# A nanobody against a Limosilactobacillus STAS-like domain

The binder covers a mostly helical face of a STAS-like domain-containing protein from Limosilactobacillus. This surface includes a short stretch of strand and mixes hydrophobic side chains with polar and charged ones. All structures and outcomes described here are model predictions, and none has been checked by experiment.

Target sequence: MKKIIVKDLIKSDSATSPEKAEPLYNALVESVNNEEKVSVDFSNLVTITTAFFNSSIGKLYSTYSADTLNKFIKLDGKTLTTLQFDKLKLVMQNAKSKLSENDIQEEID

Starting nanobody: QVQLQESGGGLVQPGGSLRLSCAASGSSIRGFNMGWYRQPPGKQREWVATILPIDAESYADSVKGRFAISRDNAKNTVYLQMNDLKPEDTAVYYCNAELGSINSWGQGTQVTVSS

The two are predicted to dock like this:
Amino acid sequence: MKKIIVKDLIKSDSATSPEKAEPLYNALVESVNNEEKVSVDFSNLVTITTAFFNSSIGKLYSTYSADTLNKFIKLDGKTLTTLQFDKLKLVMQNAKSKLSENDIQEEID
Amino acid sequence: QVQLQESGGGLVQPGGSLRLSCAASGSSIRGFNMGWYRQPPGKQREWVATILPIDAESYADSVKGRFAISRDNAKNTVYLQMNDLKPEDTAVYYCNAELGSINSWGQGTQVTVSS
Repeated sequence: MKKIIVKDLIKSDSATSPEKAEPLYNALVESVNNEEKVSVDFSNLVTITTAFFNSSIGKLYSTYSADTLNKFIKLDGKTLTTLQFDKLKLVMQNAKSKLSENDIQEEID
Repeated sequence: QVQLQESGGGLVQPGGSLRLSCAASGSSIRGFNMGWYRQPPGKQREWVATILPIDAESYADSVKGRFAISRDNAKNTVYLQMNDLKPEDTAVYYCNAELGSINSWGQGTQVTVSS
């Protein structure tokens, strides 16, 4: 199984913007299209934002089914802090709904 | 609208294993964040594990290495494999499904770990 280390891929410990997310998004699209399984390692990131998760992970749902993504992509949750995992959870919660961020924040709390 | 039904609870000796199932109906769980929570006797409900639509899992410290959450979208079911069970794992276990404003809970299944 191919392993992507996000810190190495983006050459930064700050996973903060849609622009920084592009290398991860593109690598995942390539792996899924080639039917190659990949594991994503989030170790040693100082900051990960919901914008980064949206543009790298959430965006995949616009093209692929959940079943397809689950077949080829493993996100290594053990490499995320609790806070970072909660940001990913929020992104996944909203990936197919197109709800406004304000509506979701008020209802989820 | 999604409805959840837990099963697989029971009485088990310390060190034993159980597999809980959470069957969903009314909607596909494919896009939901799915989780397990438990309520020990006389205590507040506490988080146990979460699995996201993409295969990412997180666990409470007290169950890491012993419990495993999984999902089968084709069967519309989430599982909690519980190994090396301890008396402190005794609780009612609840399945949870979250997507947007939807936050659904099952009725719970009792797990009792006792000699």

Residues are numbered sequentially along each chain, without an antibody numbering scheme. Initially, the nanobody's CDR2 lies against target Tyr61, Leu69, Ile73, Leu75, Phe85, Leu88 and Met92. CDR1 reaches target Asp67 and Lys89, while CDR3 meets Lys89 and Gln93. Each variant carries one nanobody mutation and is compared with the reference, the best design up to that point.

## 1. Gly100Thr

Gly100 in CDR3 hydrogen-bonds through its backbone to target Gln93. The threonine variant is level with the reference by the score and is not kept. Thr100 bonds to the backbone of Gln93, and binder Glu98 gains a hydrogen bond to the same residue, without any net benefit.

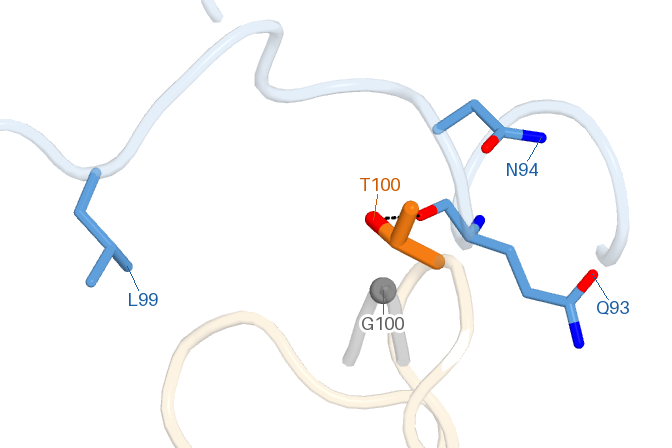
Gly100Thr near target Gln93 and Asn94, with the old side chain in gray, the new one in orange and target residues in blue. In every panel, a dashed line is a polar contact in that particular model; the text goes by what most predictions agree on, which may be fewer bonds.

## 2. Arg30Ser

Arg30 in CDR1 rests against target Ala66 and Asp67, forming a salt bridge with the latter. Serine proves superior by the score, and this variant becomes the reference. Ser30 hydrogen-bonds to Asp67 and, through its backbone, to target Asn70, while binder Ile54 gains a main-chain bond with target Leu75. A small polar residue may let the loops settle closer, outweighing the lost salt bridge.

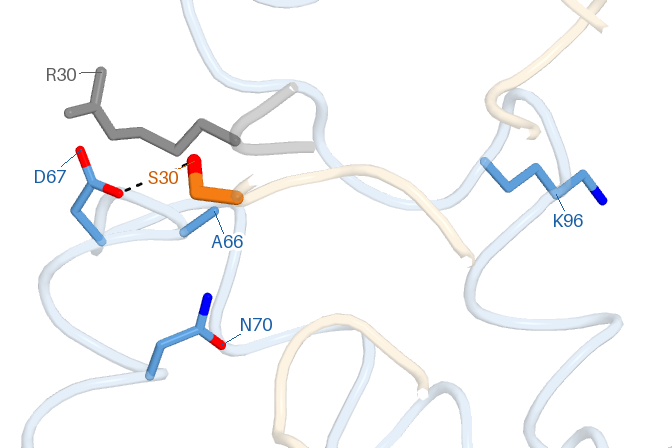
Arg30Ser beside target Ala66, Asp67 and Asn70.

## 3. Ser30Tyr

Tyrosine replaces the serine that bonds to target Asp67 and Asn70. By the score the result is far inferior, so Ser30 stays. The variant has no reliably predicted binding mode. A rigid aromatic ring probably cannot fit where serine does, or bend away as arginine can.

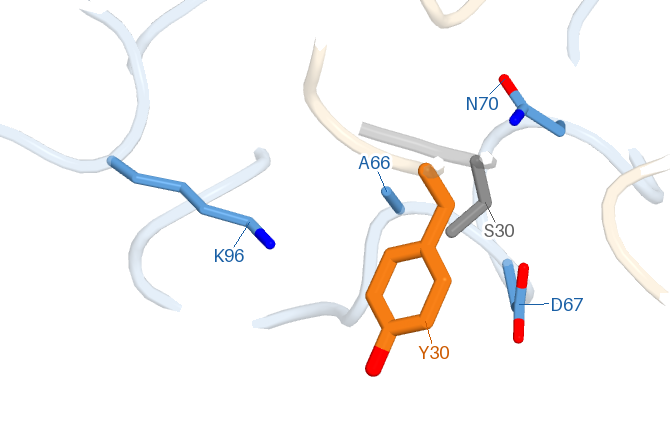
Ser30Tyr with target Ala66, Asp67 and Asn70.

## 4. Glu98Gly

Glu98 in CDR3, initially salt-bridged to target Lys89, only grazes Lys89 and Gln93 in the current reference. The glycine variant is far superior by the score and is carried forward. Gly98 itself hardly meets Gln93, but binder Asn33 gains a hydrogen bond to it, while binder Pro53 loses its backbone bond to target Asn70. Removing a poorly paired charge may lower the cost of shedding water and give Asn33 room, although the contacts only partly explain so large a gain.

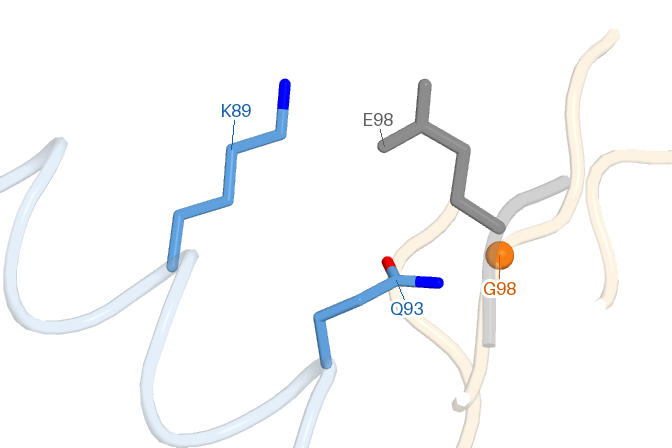
Glu98Gly opposite target Lys89 and Gln93.

## 5. Asp55Glu

Asp55 in CDR2 makes only marginal contact with target Lys74 and Leu75. Lengthening it to glutamate gives an inferior design by the score, and aspartate is retained. The main-chain bond to Leu75 shifts from binder Ile54 to Glu55. Binder Pro53 regains its bond to target Asn70, and Ile54 touches target Tyr61. These gains notwithstanding, the shift may leave the loop less well aligned with the target strand.

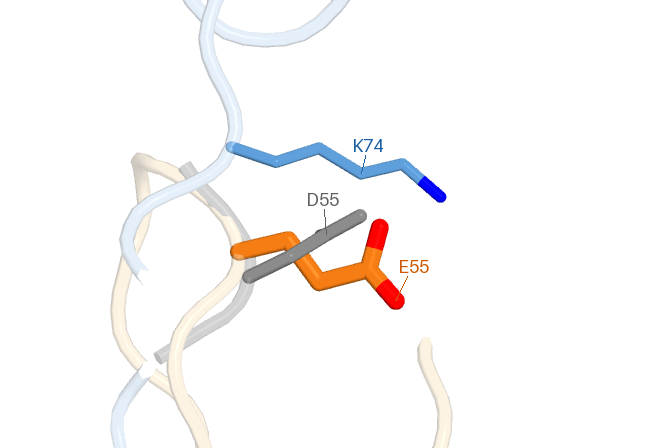
Asp55Glu next to target Lys74.

## 6. Ile54Met

Ile54 in CDR2 sits against target Leu69, Asn70, Ile73, Leu75 and Met92, with backbone bonds to Asn70 and Leu75. Methionine is far superior by the score, making this the new reference. Met54 keeps both bonds and the hydrophobic partners, and also reaches target Ile57 and Tyr61. Elsewhere, binder Leu99 comes to rest on target Lys96. The longer, unbranched side chain likely fills the hydrophobic pocket more deeply.

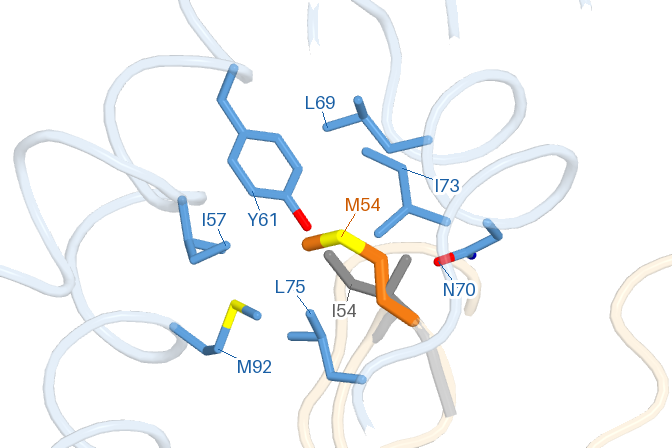
Ile54Met among target Ile57, Tyr61, Leu69, Ile73, Leu75 and Met92.

## 7. Pro53Val

Pro53 in CDR2 leans on target Met92. The score places the valine variant as inferior, and it is dropped. Val53 touches both Met92 and Lys96, but binder Met54 loses target Ile57 and Met92, and binder Ser30 loses target Ala66. Proline's constrained backbone may be what aims Met54 into its pocket.

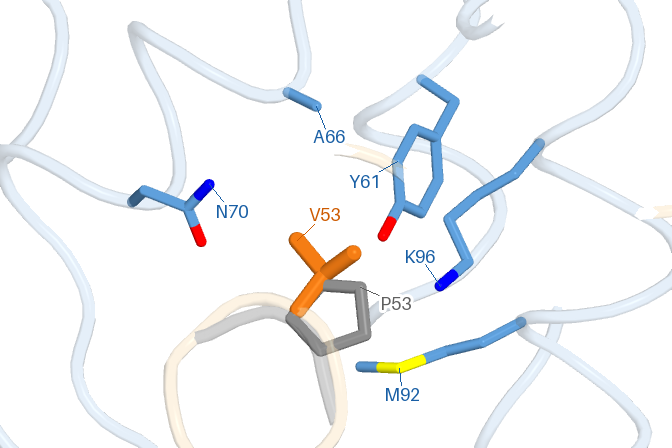
Pro53Val near target Met92 and Lys96.

## 8. Leu52Thr

Leu52 in CDR2 nestles among target Phe85, Leu88, Met92 and the side chain of Lys89. With threonine here, the design is far inferior by the score, and leucine stays. The model cannot place the variant with confidence. A shorter, partly polar side chain would probably leave this hydrophobic patch poorly covered.

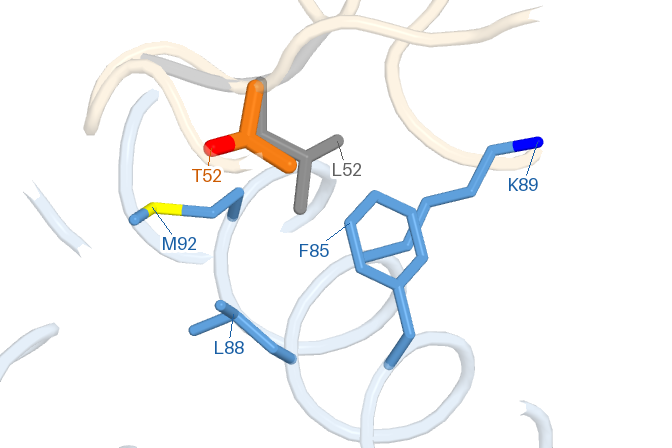
Leu52Thr, laid onto the earlier design's pose, with target Phe85, Leu88, Lys89 and Met92.

## 9. Leu52Arg

The same leucine, lying against target Phe85, Leu88, Lys89 and Met92, becomes arginine. This variant is also far inferior by the score and is discarded. Again, no dependable arrangement of the complex emerges. Arginine would bring a bulky positive group into a nonpolar site beside Lys89, likely a poor match in both shape and charge.

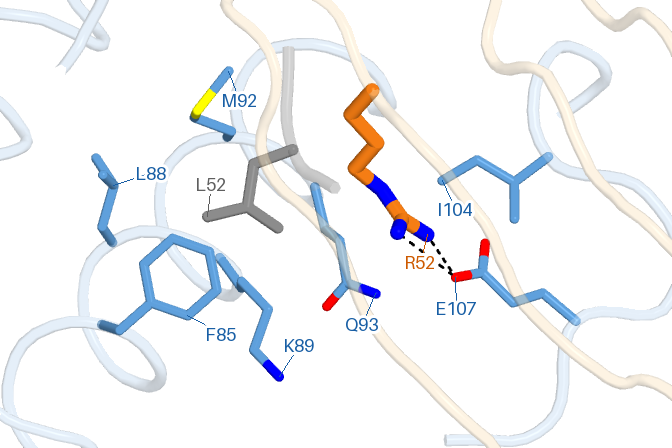
Leu52Arg with target Phe85, Leu88, Lys89 and Met92.

## 10. Phe32Gln

Phe32 in CDR1 has no consistent contact with the target. Glutamine is inferior by the score, leaving the reference unchanged. Gln32 has no stable target contact either, yet binder Asn33 and Gly100 both lose their hydrogen bonds to target Gln93. The aromatic ring may support the loops that present those residues.

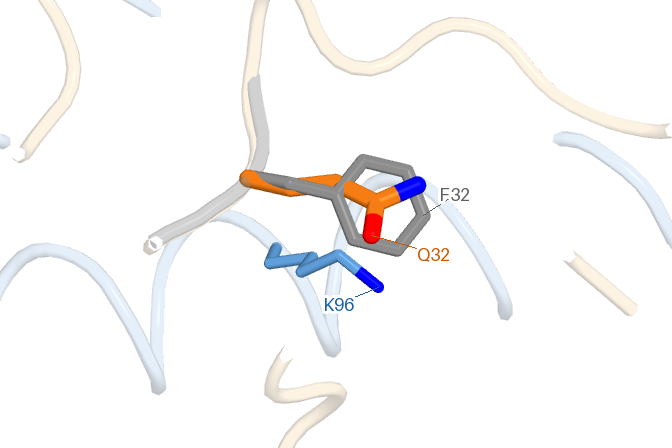
Phe32Gln, with target Lys96 drawn.

## 11. Leu99Gln

Leu99 in CDR3 lies against target Lys96. The score finds the glutamine variant comparable, and leucine is kept. Gln99 only brushes target Gln93 and Lys96, which suggests that the leucine's packing contributes little.

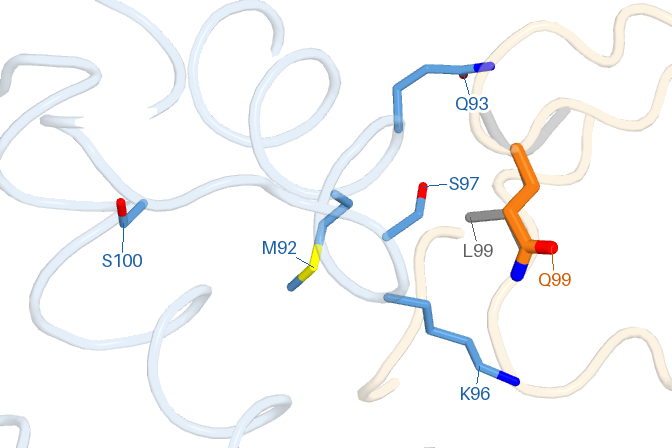
Leu99Gln near target Gln93 and Lys96.

## 12. Glu57Thr

Glu57 in CDR2 skims target Gly77, Lys78 and Phe85. Threonine leaves the design on a par with the reference by the score and is not adopted. It touches the same residues just as lightly, and binder Leu99 loses contact with target Lys96. The negative charge seems dispensable at this peripheral position.

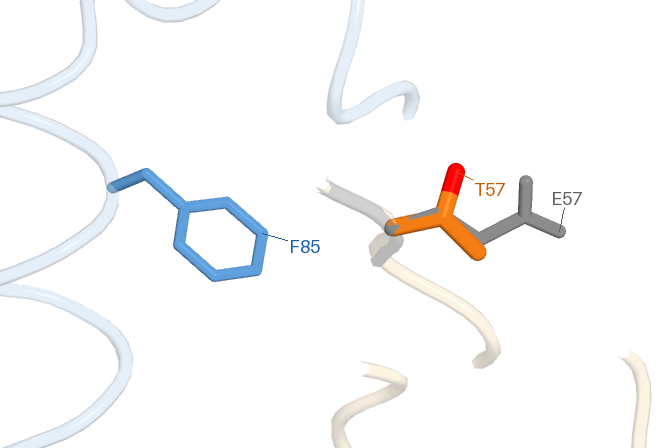
Glu57Thr beside target Phe85.

## 13. Ser58Glu

Ser58 in CDR2 rests on target Phe85. By the score, glutamate is neither superior nor inferior, so serine remains. Glu58 keeps the Phe85 contact and hydrogen-bonds to target Thr82, but sits near the like charge of target Asp86. Binder Ala56 moves from target Leu75 to Phe85. Repulsion plausibly cancels the benefit of the new bond.

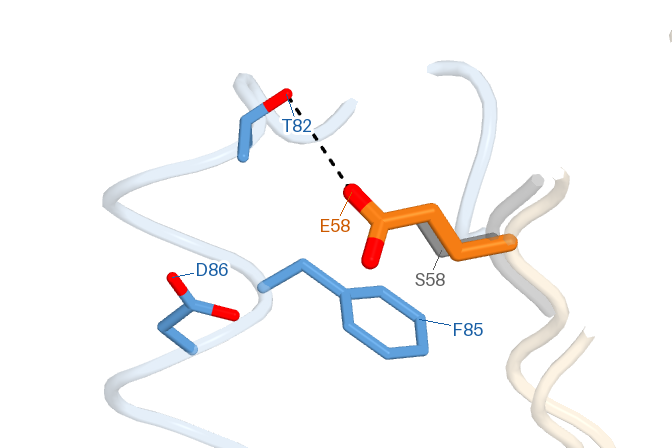
Ser58Glu with target Thr82, Phe85 and Asp86.

## 14. Pro53Ile

Isoleucine replaces the proline that contacts target Met92. The variant comes out inferior by the score, and proline stays. Ile53 reaches target Tyr61, Ala66 and Asn70 as well as Met92, but binder Met54 loses Ile57 and Tyr61, and binder Ser30 loses Ala66. As with valine, a branched side chain appears to gain contacts at its neighbors' expense.

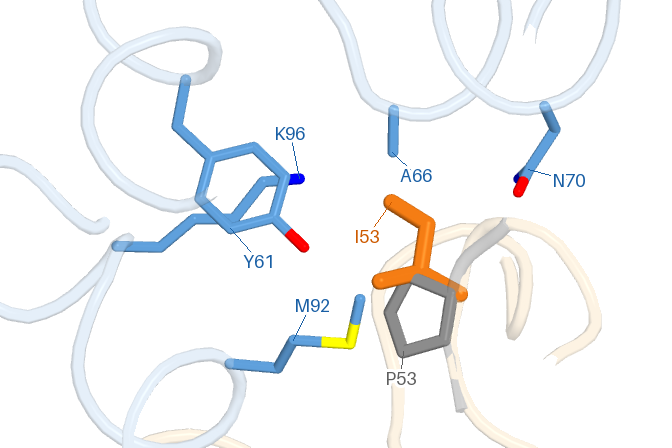
Pro53Ile among target Tyr61, Ala66, Asn70 and Met92.

## 15. Asp55Asn

In the current reference, Asp55 lies against target Lys74 and forms a salt bridge with it. Asparagine is roughly equal by the score and is not carried forward. Asn55 stays against Lys74, bonds to it through its own backbone, and hydrogen-bonds to the backbones of target Asn70 and Ile73. Binder Glu57 takes over the salt bridge and Met54 reaches target Leu60, while Leu99 leaves target Lys96. Together with the glutamate variant, this suggests that length matters more than charge at position 55.

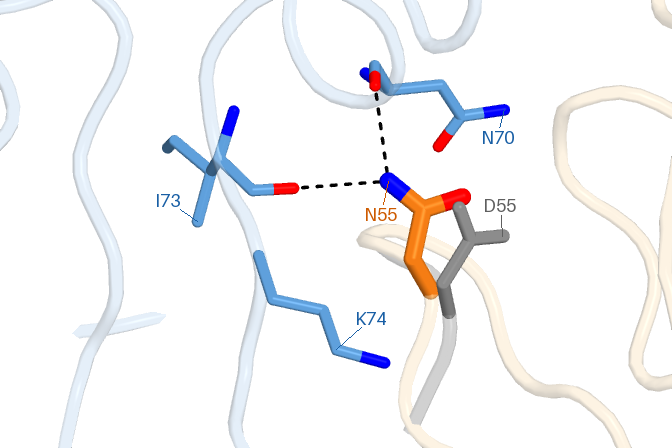
Asp55Asn beside target Asn70, Ile73 and Lys74.

## 16. Leu52Met

Methionine replaces Leu52 in its site among target Phe85, Leu88, Lys89 and Met92. The score marks this variant as far inferior, and the reference stands. Met52 touches the same residues, while binder Ala56 loses target Leu75 and binder Leu99 loses target Lys96. These small changes do not explain the size of the drop. Given all the substitutions here, the site probably depends on leucine's branched shape as well as its hydrophobicity.

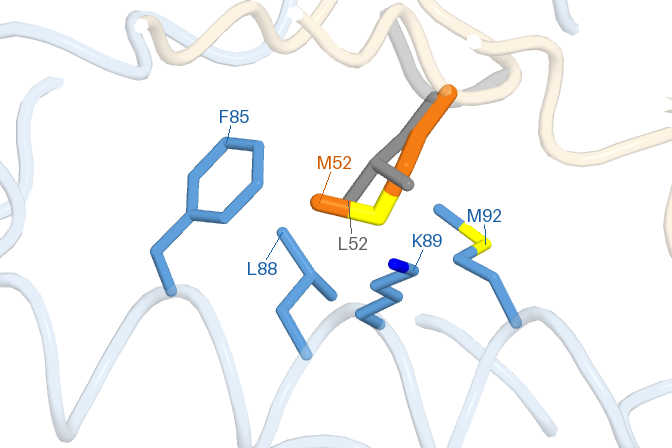
Leu52Met against target Phe85, Leu88, Lys89 and Met92.

## The final design

The best design is Arg30Ser/Ile54Met/Glu98Gly. It is far superior to the starting nanobody by the score, and its interface is predicted with confidence.

Final sequence: QVQLQESGGGLVQPGGSLRLSCAASGSSISGFNMGWYRQPPGKQREWVATILPMDAESYADSVKGRFAISRDNAKNTVYLQMNDLKPEDTAVYYCNAGLGSINSWGQGTQVTVSS

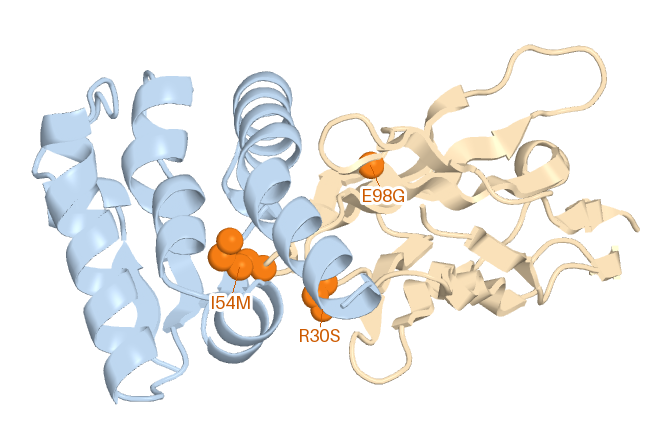
The final complex, with the target in pale blue, the binder in pale orange and the side chains that differ from the start as orange spheres.

## What this target wants from a binder

The predictions favor a CDR2 that fits two adjoining hydrophobic sites. Leucine at binder position 52 covers target Phe85, Leu88, Lys89 and Met92. Methionine at 54 extends toward target Ile57 and Tyr61 while its backbone bonds to Asn70 and Leu75. Between them, proline at 53 is preferred, probably because it holds the loop in shape.

Around this core, the models favor a small polar residue at binder position 30 facing target Asp67, a short polar or acidic one at 55 beside target Lys74, and glycine over glutamate at 98. Binder Asn33 and the Gly100 backbone engage target Gln93, apparently with support from Phe32. Positions 57, 58, 99 and 100 each tolerate the one substitution tried, without gain.

The predictions argue against replacing binder Leu52, even with methionine, and against tyrosine at 30, valine or isoleucine at 53, glutamate at 55 and glutamine at 32. On this surface, they favor a close fit that keeps neighboring residues seated over simply adding contacts or preserving salt bridges.